Scientist: The target is a putative nucleotidyltransferase from Methanomicrobiales: MVDAKVLEAVNYFSKIIRESGIHIDSIILFGSSSTGLTRPGSDIDLAIISDDFAGRDIFDRALLTRDAELNTIKKFRVPLDIVTLTTEELADTASPIAGTLRNGIALLPTSSV

The starting minibinder is: SKRMLKLSPEQEKIASSAWEIVKKRAAENGEKEVTIEVLKNNLRYVAKFIPTPLLARRVFVYLLPRKVLQ

Co-folded model of the target and the binder:
């Protein structure tokens, strides 16, 4: 099960992203936090899936997520590793990172309905 | 998969080297300061020599001083 502190940090991160006007299609937890092998000081490996990232390269996407990243690190004192994809990029069967993410845990807010 | 808590000493050397290259290229192009656009354009070149896209993103975020984000 995912650590409650990790869930709180992800919810806080997501709130800032949404407040900046970005629609989150899904959030995927991967790496050690997804396997329950979390240790004090471990990174939270988080993928943000949003079609609002379309047409933007990794550096432009980093600018869009930087405030959320920095504020979450400050508030929860946990390191974050952020990966950004569109839904098309996540569906790409040739993508190594998309393959890794398909084994991750989808977190709130997961798109449903 | 990788546990990247923060920049390791080796990764900090990569970031410092990347910054020196960015400054040198900006000066060669007549730039008086490194704006966000200048940093992005020059770091795309340097990123070819950075081992992973995740590290390239972290180097970029690391090099973004508060003044550059205005």
């Amino acid at each position: 099960m995912v650590d409650a502190k990790v869930l709180e940090a992800v919810n806080y991160f997501s709130k800032i992203i949404r407040e900046s006007g970005i629609h989150i299609d899904s959030i995927i937890l991967f790496g050690s936090s997804s396997t329950g092998l979390t240790r004090p000081g471990s990174d939270i490996d988080l993928a943000i899936i949003s079609d609002d990232f379309a047409g933007r390269d990794i550096f432009d996407r980093a600018l869009l997520t930087r405030d959320a990243e920095l504020n979450t690190i400050k508030k929860f004192r946990v390191p974050l590793d952020i990966v950004t994809l569109t839904t098309e990029e996540l569906a790409d069967t040739a993508s190594p990172i998309a393959g890794t993410l398909r084994n991750g845990i989808a977190l709130l807010p997961t798109s449903s309905v | 998969s990788k546990r990247m808590l923060k920049l390791s000493p080796e990764q900090e050397k990569i970031a410092s080297s990347a910054w020196e290259i960015v400054k040198k290229r900006a000066a060669e192009n007549g730039e008086k300061e490194v704006t966000i656009e200048v940093l992005k354009n020059n770091l795309r070149y340097v990123a070819k020599f950075i081992p992973t896209p995740l590290l390239a993103r972290r180097v970029f975020v690391y090099l973004l001083p508060r003044k550059v984000l205005q």

Colleague: Every structure and outcome here is a computed prediction, untested by experiment.

Scientist: Binder Leu54 rests against target Val83, and binder Phe60 against target Phe59, Ala62 and Leu63, both from helix 3. What would you expect from L54F/F60Y?

Colleague: Expect weaker binding, with no reliable pose. Either larger side chain might crowd the interface, but their effects can't be separated. The start remains the baseline.

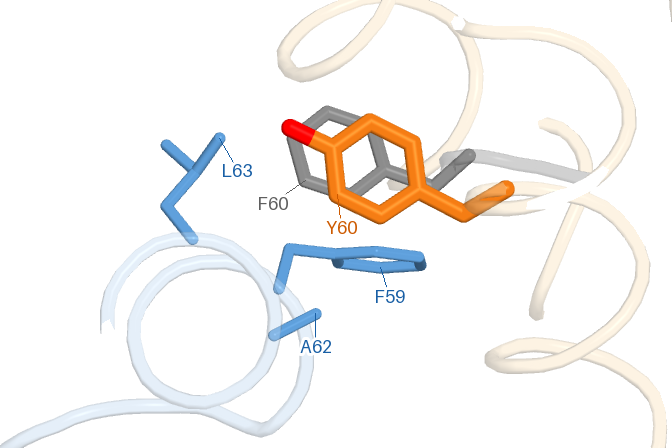
F60Y beside target Phe59, Ala62 and Leu63, with the old side chain gray, the new one orange and target residues blue. In every panel, a dashed line is a polar contact in that particular model; the text goes by what most predictions agree on, which may be fewer bonds.

Scientist: Lys40, in binder helix 2, touches target Phe59 and forms a salt bridge with Asp60. Would K40Y outcompete the baseline?

Colleague: No, it is predicted to lose, and its placement is uncertain. Tyrosine probably can't make up for the missing charge pair.

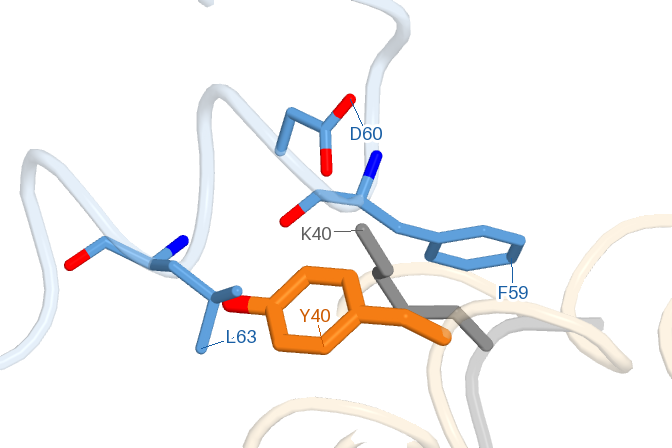
K40Y overlaid on the earlier pose, near target Phe59, Asp60 and Leu63.

Scientist: K40A/L69M replaces that lysine and a binder loop leucine with no consistent target contact. Would it bind any differently?

Colleague: Yes, more weakly in the prediction, without a dependable pose. Losing lysine's contacts is the likelier cause, though neither substitution is isolated.

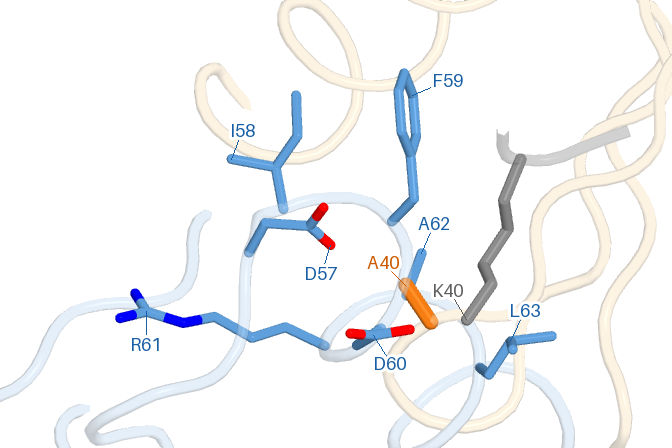
K40A overlaid on the earlier pose, along target Asp57 through Leu63.

Scientist: In binder helix 3, Pro53 grazes target Ile58, while Leu54 meets target Val83. What should P53D/L54R do?

Colleague: Expect stronger binding; this becomes the baseline. The pose shifts, and binder Asp53 settles against target Ile58. Binder Arg54 contacts target Phe30 and Val83 and forms salt bridges with Asp45 and Asp81. Arginine seems suited to this acidic patch, though either substitution could contribute.

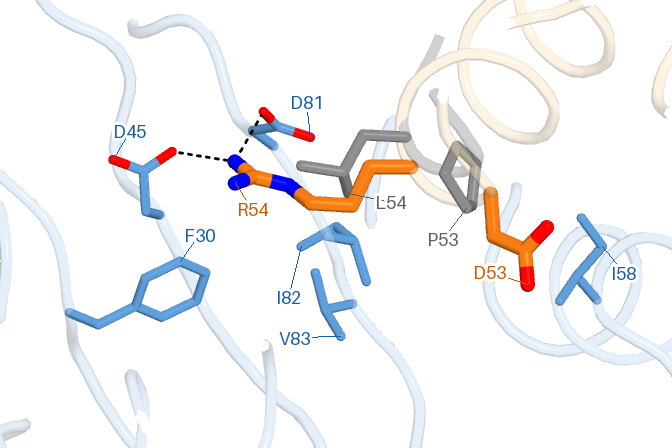
P53D/L54R with target Phe30, Asp45, Ile58, Asp81 and Val83.

Scientist: Arg57, in binder helix 3, lies against target Ala62 and Ile82, hydrogen-bonds to Thr65 and pairs with Glu69. Would R57E beat the new baseline?

Colleague: No, it is predicted to lose badly, and no clear pose emerges. Reversing the charge likely turns attraction to target Glu69 into repulsion.

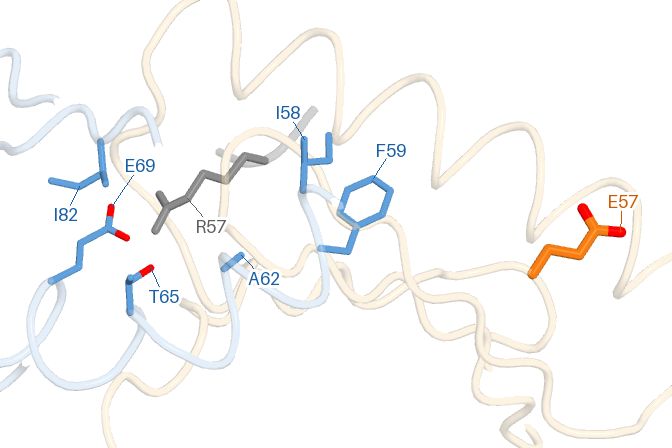
R57E overlaid on the earlier pose, near target Ala62, Thr65, Glu69 and Ile82.

Scientist: Binder loop residue Met4 skims target Leu70 and Ile73. Val61, in binder helix 3, hardly reaches target Ala62, Glu69 and Leu70. Would M4Y/V61L change binding?

Colleague: Yes, predicted binding strengthens, and both carry forward. Binder Tyr4 meets target Lys74, and binder Leu61 nestles against target Ala62 and Arg66. Fuller packing from the pair may outweigh binder Arg58 losing its salt bridges to target Asp43 and Asp81.

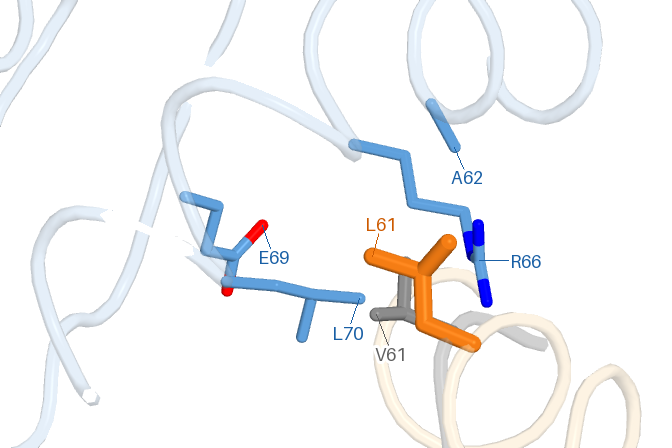
V61L among target Ala62, Arg66, Glu69 and Leu70.

Scientist: Binder Lys40 still touches target Phe59 and pairs with Asp60. What would you expect from K40Y on this baseline?

Colleague: Expect much weaker binding. The tyrosine contacts target Phe59 and hydrogen-bonds to Asp57 and Asp60, while binder Arg58 regains its bridge to target Asp43. Neutral hydrogen bonds apparently replace lysine's charge poorly.

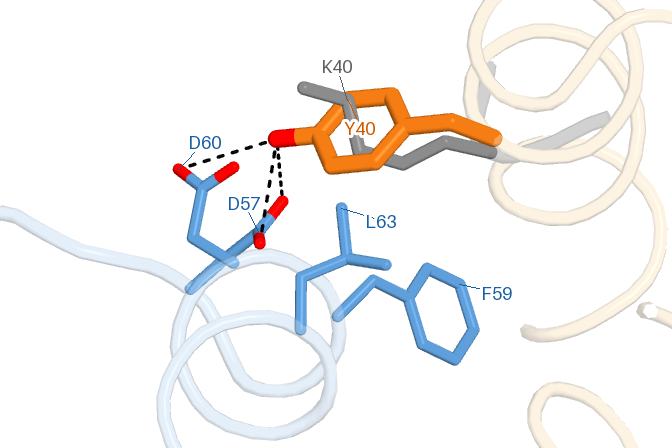
K40Y with target Asp57, Phe59, Asp60 and Leu63.

Scientist: Pro65, in binder helix 3, only brushes target Arg66. Would P65Y outcompete the baseline?

Colleague: Plausibly not; they look evenly matched in the prediction, so proline stays. Tyrosine lies against target Arg66 and Leu70, but binder Leu61 and Leu64 lose contact with that arginine. The gains and losses may cancel.

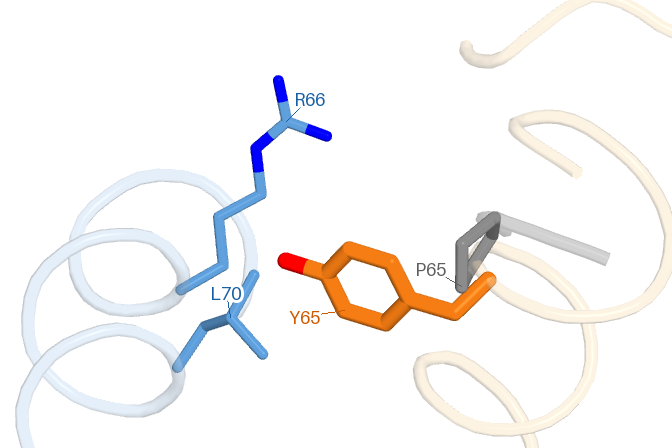
P65Y beside target Arg66 and Leu70.

Scientist: Leu43, in binder helix 2, leans on target Phe59. Would L43F bind any differently?

Colleague: No, predicted binding is essentially unchanged, and the baseline stands. Phenylalanine meets the same target residue, so an aromatic ring seems to add little here.

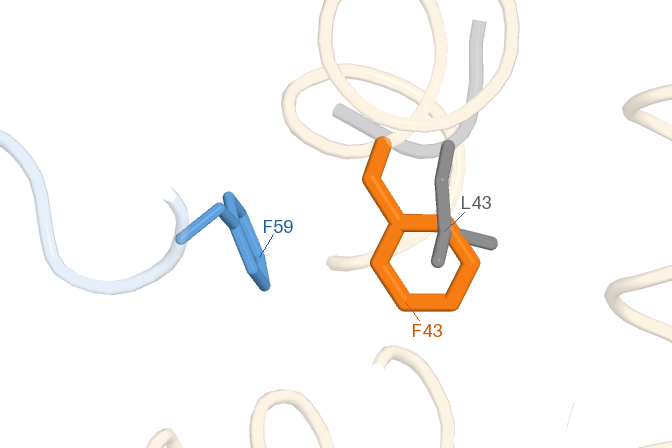
L43F next to target Phe59.

Scientist: With binder Leu43 on target Phe59, and binder Leu61 on target Ala62 and Arg66, what should L43M/L61Y do?

Colleague: Expect weaker binding. Both positions keep their partners, and binder Tyr61 adds hydrogen bonds to target Thr65, Glu69 and the Ala62 backbone. Those contacts don't explain the decline, though accommodating a bulky, polar side chain might cost more than it returns.

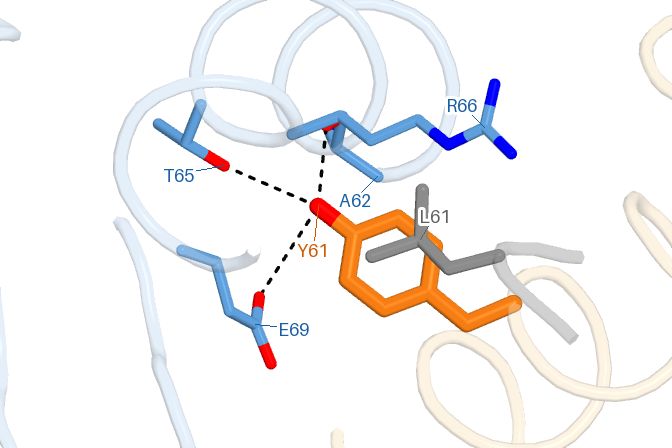
L61Y among target Ala62, Thr65, Arg66 and Glu69.

Scientist: Would L61E, replacing that same leucine against target Ala62 and Arg66, beat the baseline?

Colleague: No, it is predicted to fall far behind. The glutamate makes no lasting contact, and binder Tyr4 loses target Lys74. Despite the nearby arginine, this spot seems to need nonpolar packing, and target Glu69 may repel an acid.

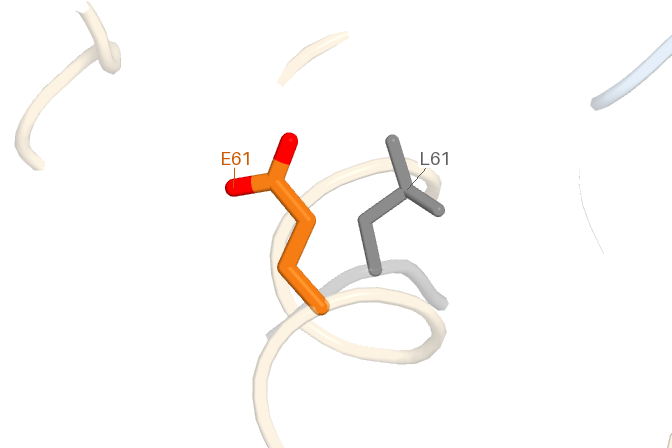
L61E with the old binder overlaid on the new pose and no target residue close enough to draw.

Scientist: Would L43M alone, changing the binder leucine on target Phe59, alter binding?

Colleague: Yes, predicted binding is stronger, making this the baseline. The partner remains target Phe59, so contacts don't explain the gain; flexible methionine may fit the ring better. This also points to L61Y as the liability in L43M/L61Y.

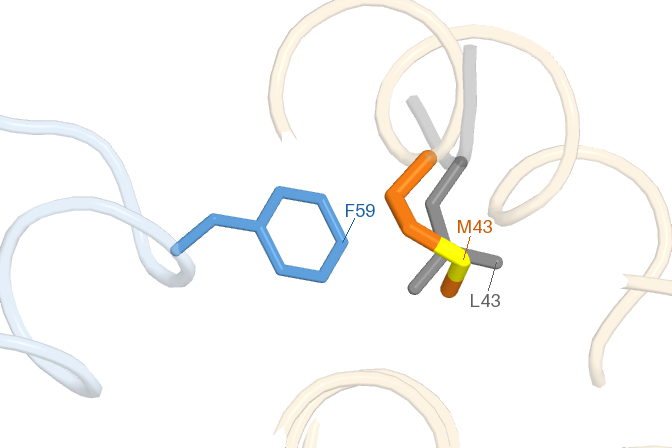
L43M next to target Phe59.

Scientist: Binder loop residue Leu5 just grazes target Glu69. What would you expect from L5F?

Colleague: Expect stronger binding, so it joins the baseline. The ring lies across target Arg66, Glu69 and Leu70, and binder Tyr4 gains contact with that leucine. The larger side chain probably seats the loop against the target helix.

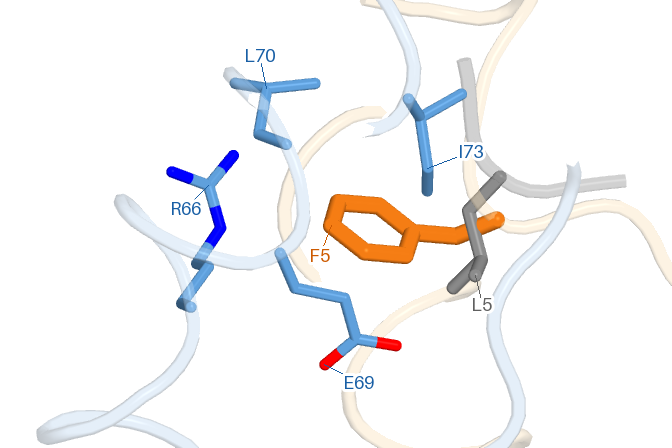
L5F with target Arg66, Glu69, Leu70 and Ile73.

Scientist: Binder Leu61 still sits against target Ala62 and Arg66. Would L61I outcompete the baseline?

Colleague: No, it is predicted to lose by a wide margin. Isoleucine keeps only target Ala62. Binder Tyr4 also loses target Leu70, and binder Phe5 loses target Arg66. Branching nearer the backbone likely spoils the fit and unsettles the loop.

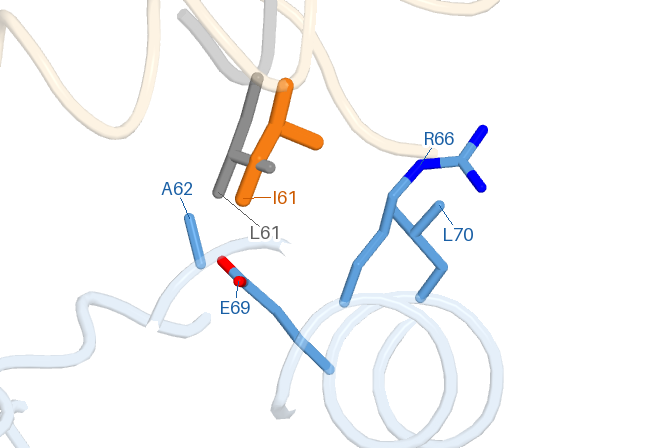
L61I among target Ala62, Arg66, Glu69 and Leu70.

Scientist: Binder Lys40 engages target Phe59 and Asp60, while Arg58, in binder helix 3, again bridges to target Asp43 and Asp81. Would K40G/R58P bind differently?

Colleague: Yes, far more weakly by prediction, with no trustworthy pose. Both positive charges disappear, and glycine and proline can each destabilize a helix, so either substitution could be responsible.

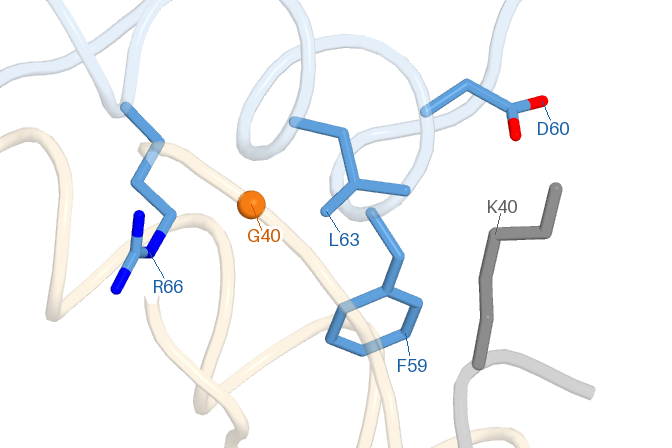
K40G overlaid on the earlier pose, near target Phe59, Asp60, Leu63 and Arg66.

Scientist: Ala56, in binder helix 3, touches target Phe59, and binder Arg58 holds those same salt bridges. What should A56V/R58K do?

Colleague: Expect weaker binding. Binder Val56 adds target Ile58, but binder Lys58 bridges only to target Asp43. Binder Arg57 and Leu64 gain packing against target Ile58 and Leu63, respectively, while binder Arg44 and Ala47 lose it against target Asp57 and Phe59. Lysine's shorter reach or crowding by valine could be the cause.

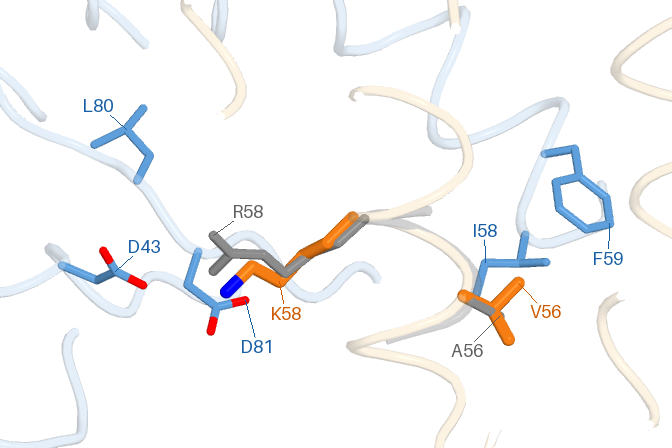
A56V/R58K with target Asp43, Ile58, Phe59 and Asp81.

Scientist: Which variant is best overall?

Colleague: M4Y/L5F/L43M/P53D/L54R/V61L, predicted to bind far better than the start: SKRYFKLSPEQEKIASSAWEIVKKRAAENGEKEVTIEVLKNNMRYVAKFIPTDRLARRVFLYLLPRKVLQ

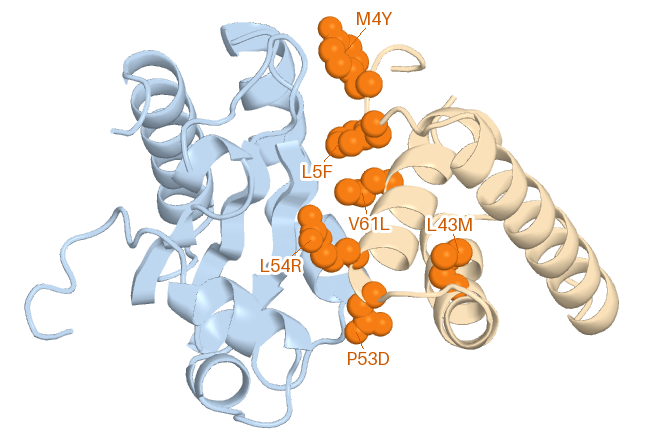
The final complex, with the target pale blue, the binder pale orange and side chains that differ from the start as orange spheres.

Scientist: What does this target want from a binder?

Colleague: The predictions favor positive side chains facing its acids: binder Lys40 at target Asp60, Arg44 at target Asp57 and Asp60, Arg54 at target Asp45 and Asp81, Arg57 at target Glu69, and Arg58 at target Asp43 and Asp81.

They also favor close packing along the target helix. Binder Met43, Ala47, Ala56 and Phe60 surround target Phe59, binder Asp53 meets target Ile58, and binder Leu61 fits against target Ala62 and Arg66. Aromatic rings at binder positions 4 and 5 cover the area around target Leu70.

In the binder, they argue against removing the charge at 40, reversing it at 57, or replacing leucine at 61 with isoleucine, tyrosine or glutamate. Swapping charged helix residues for glycine and proline also looks risky. Matching charge and shape appears to matter more than simply adding hydrogen bonds.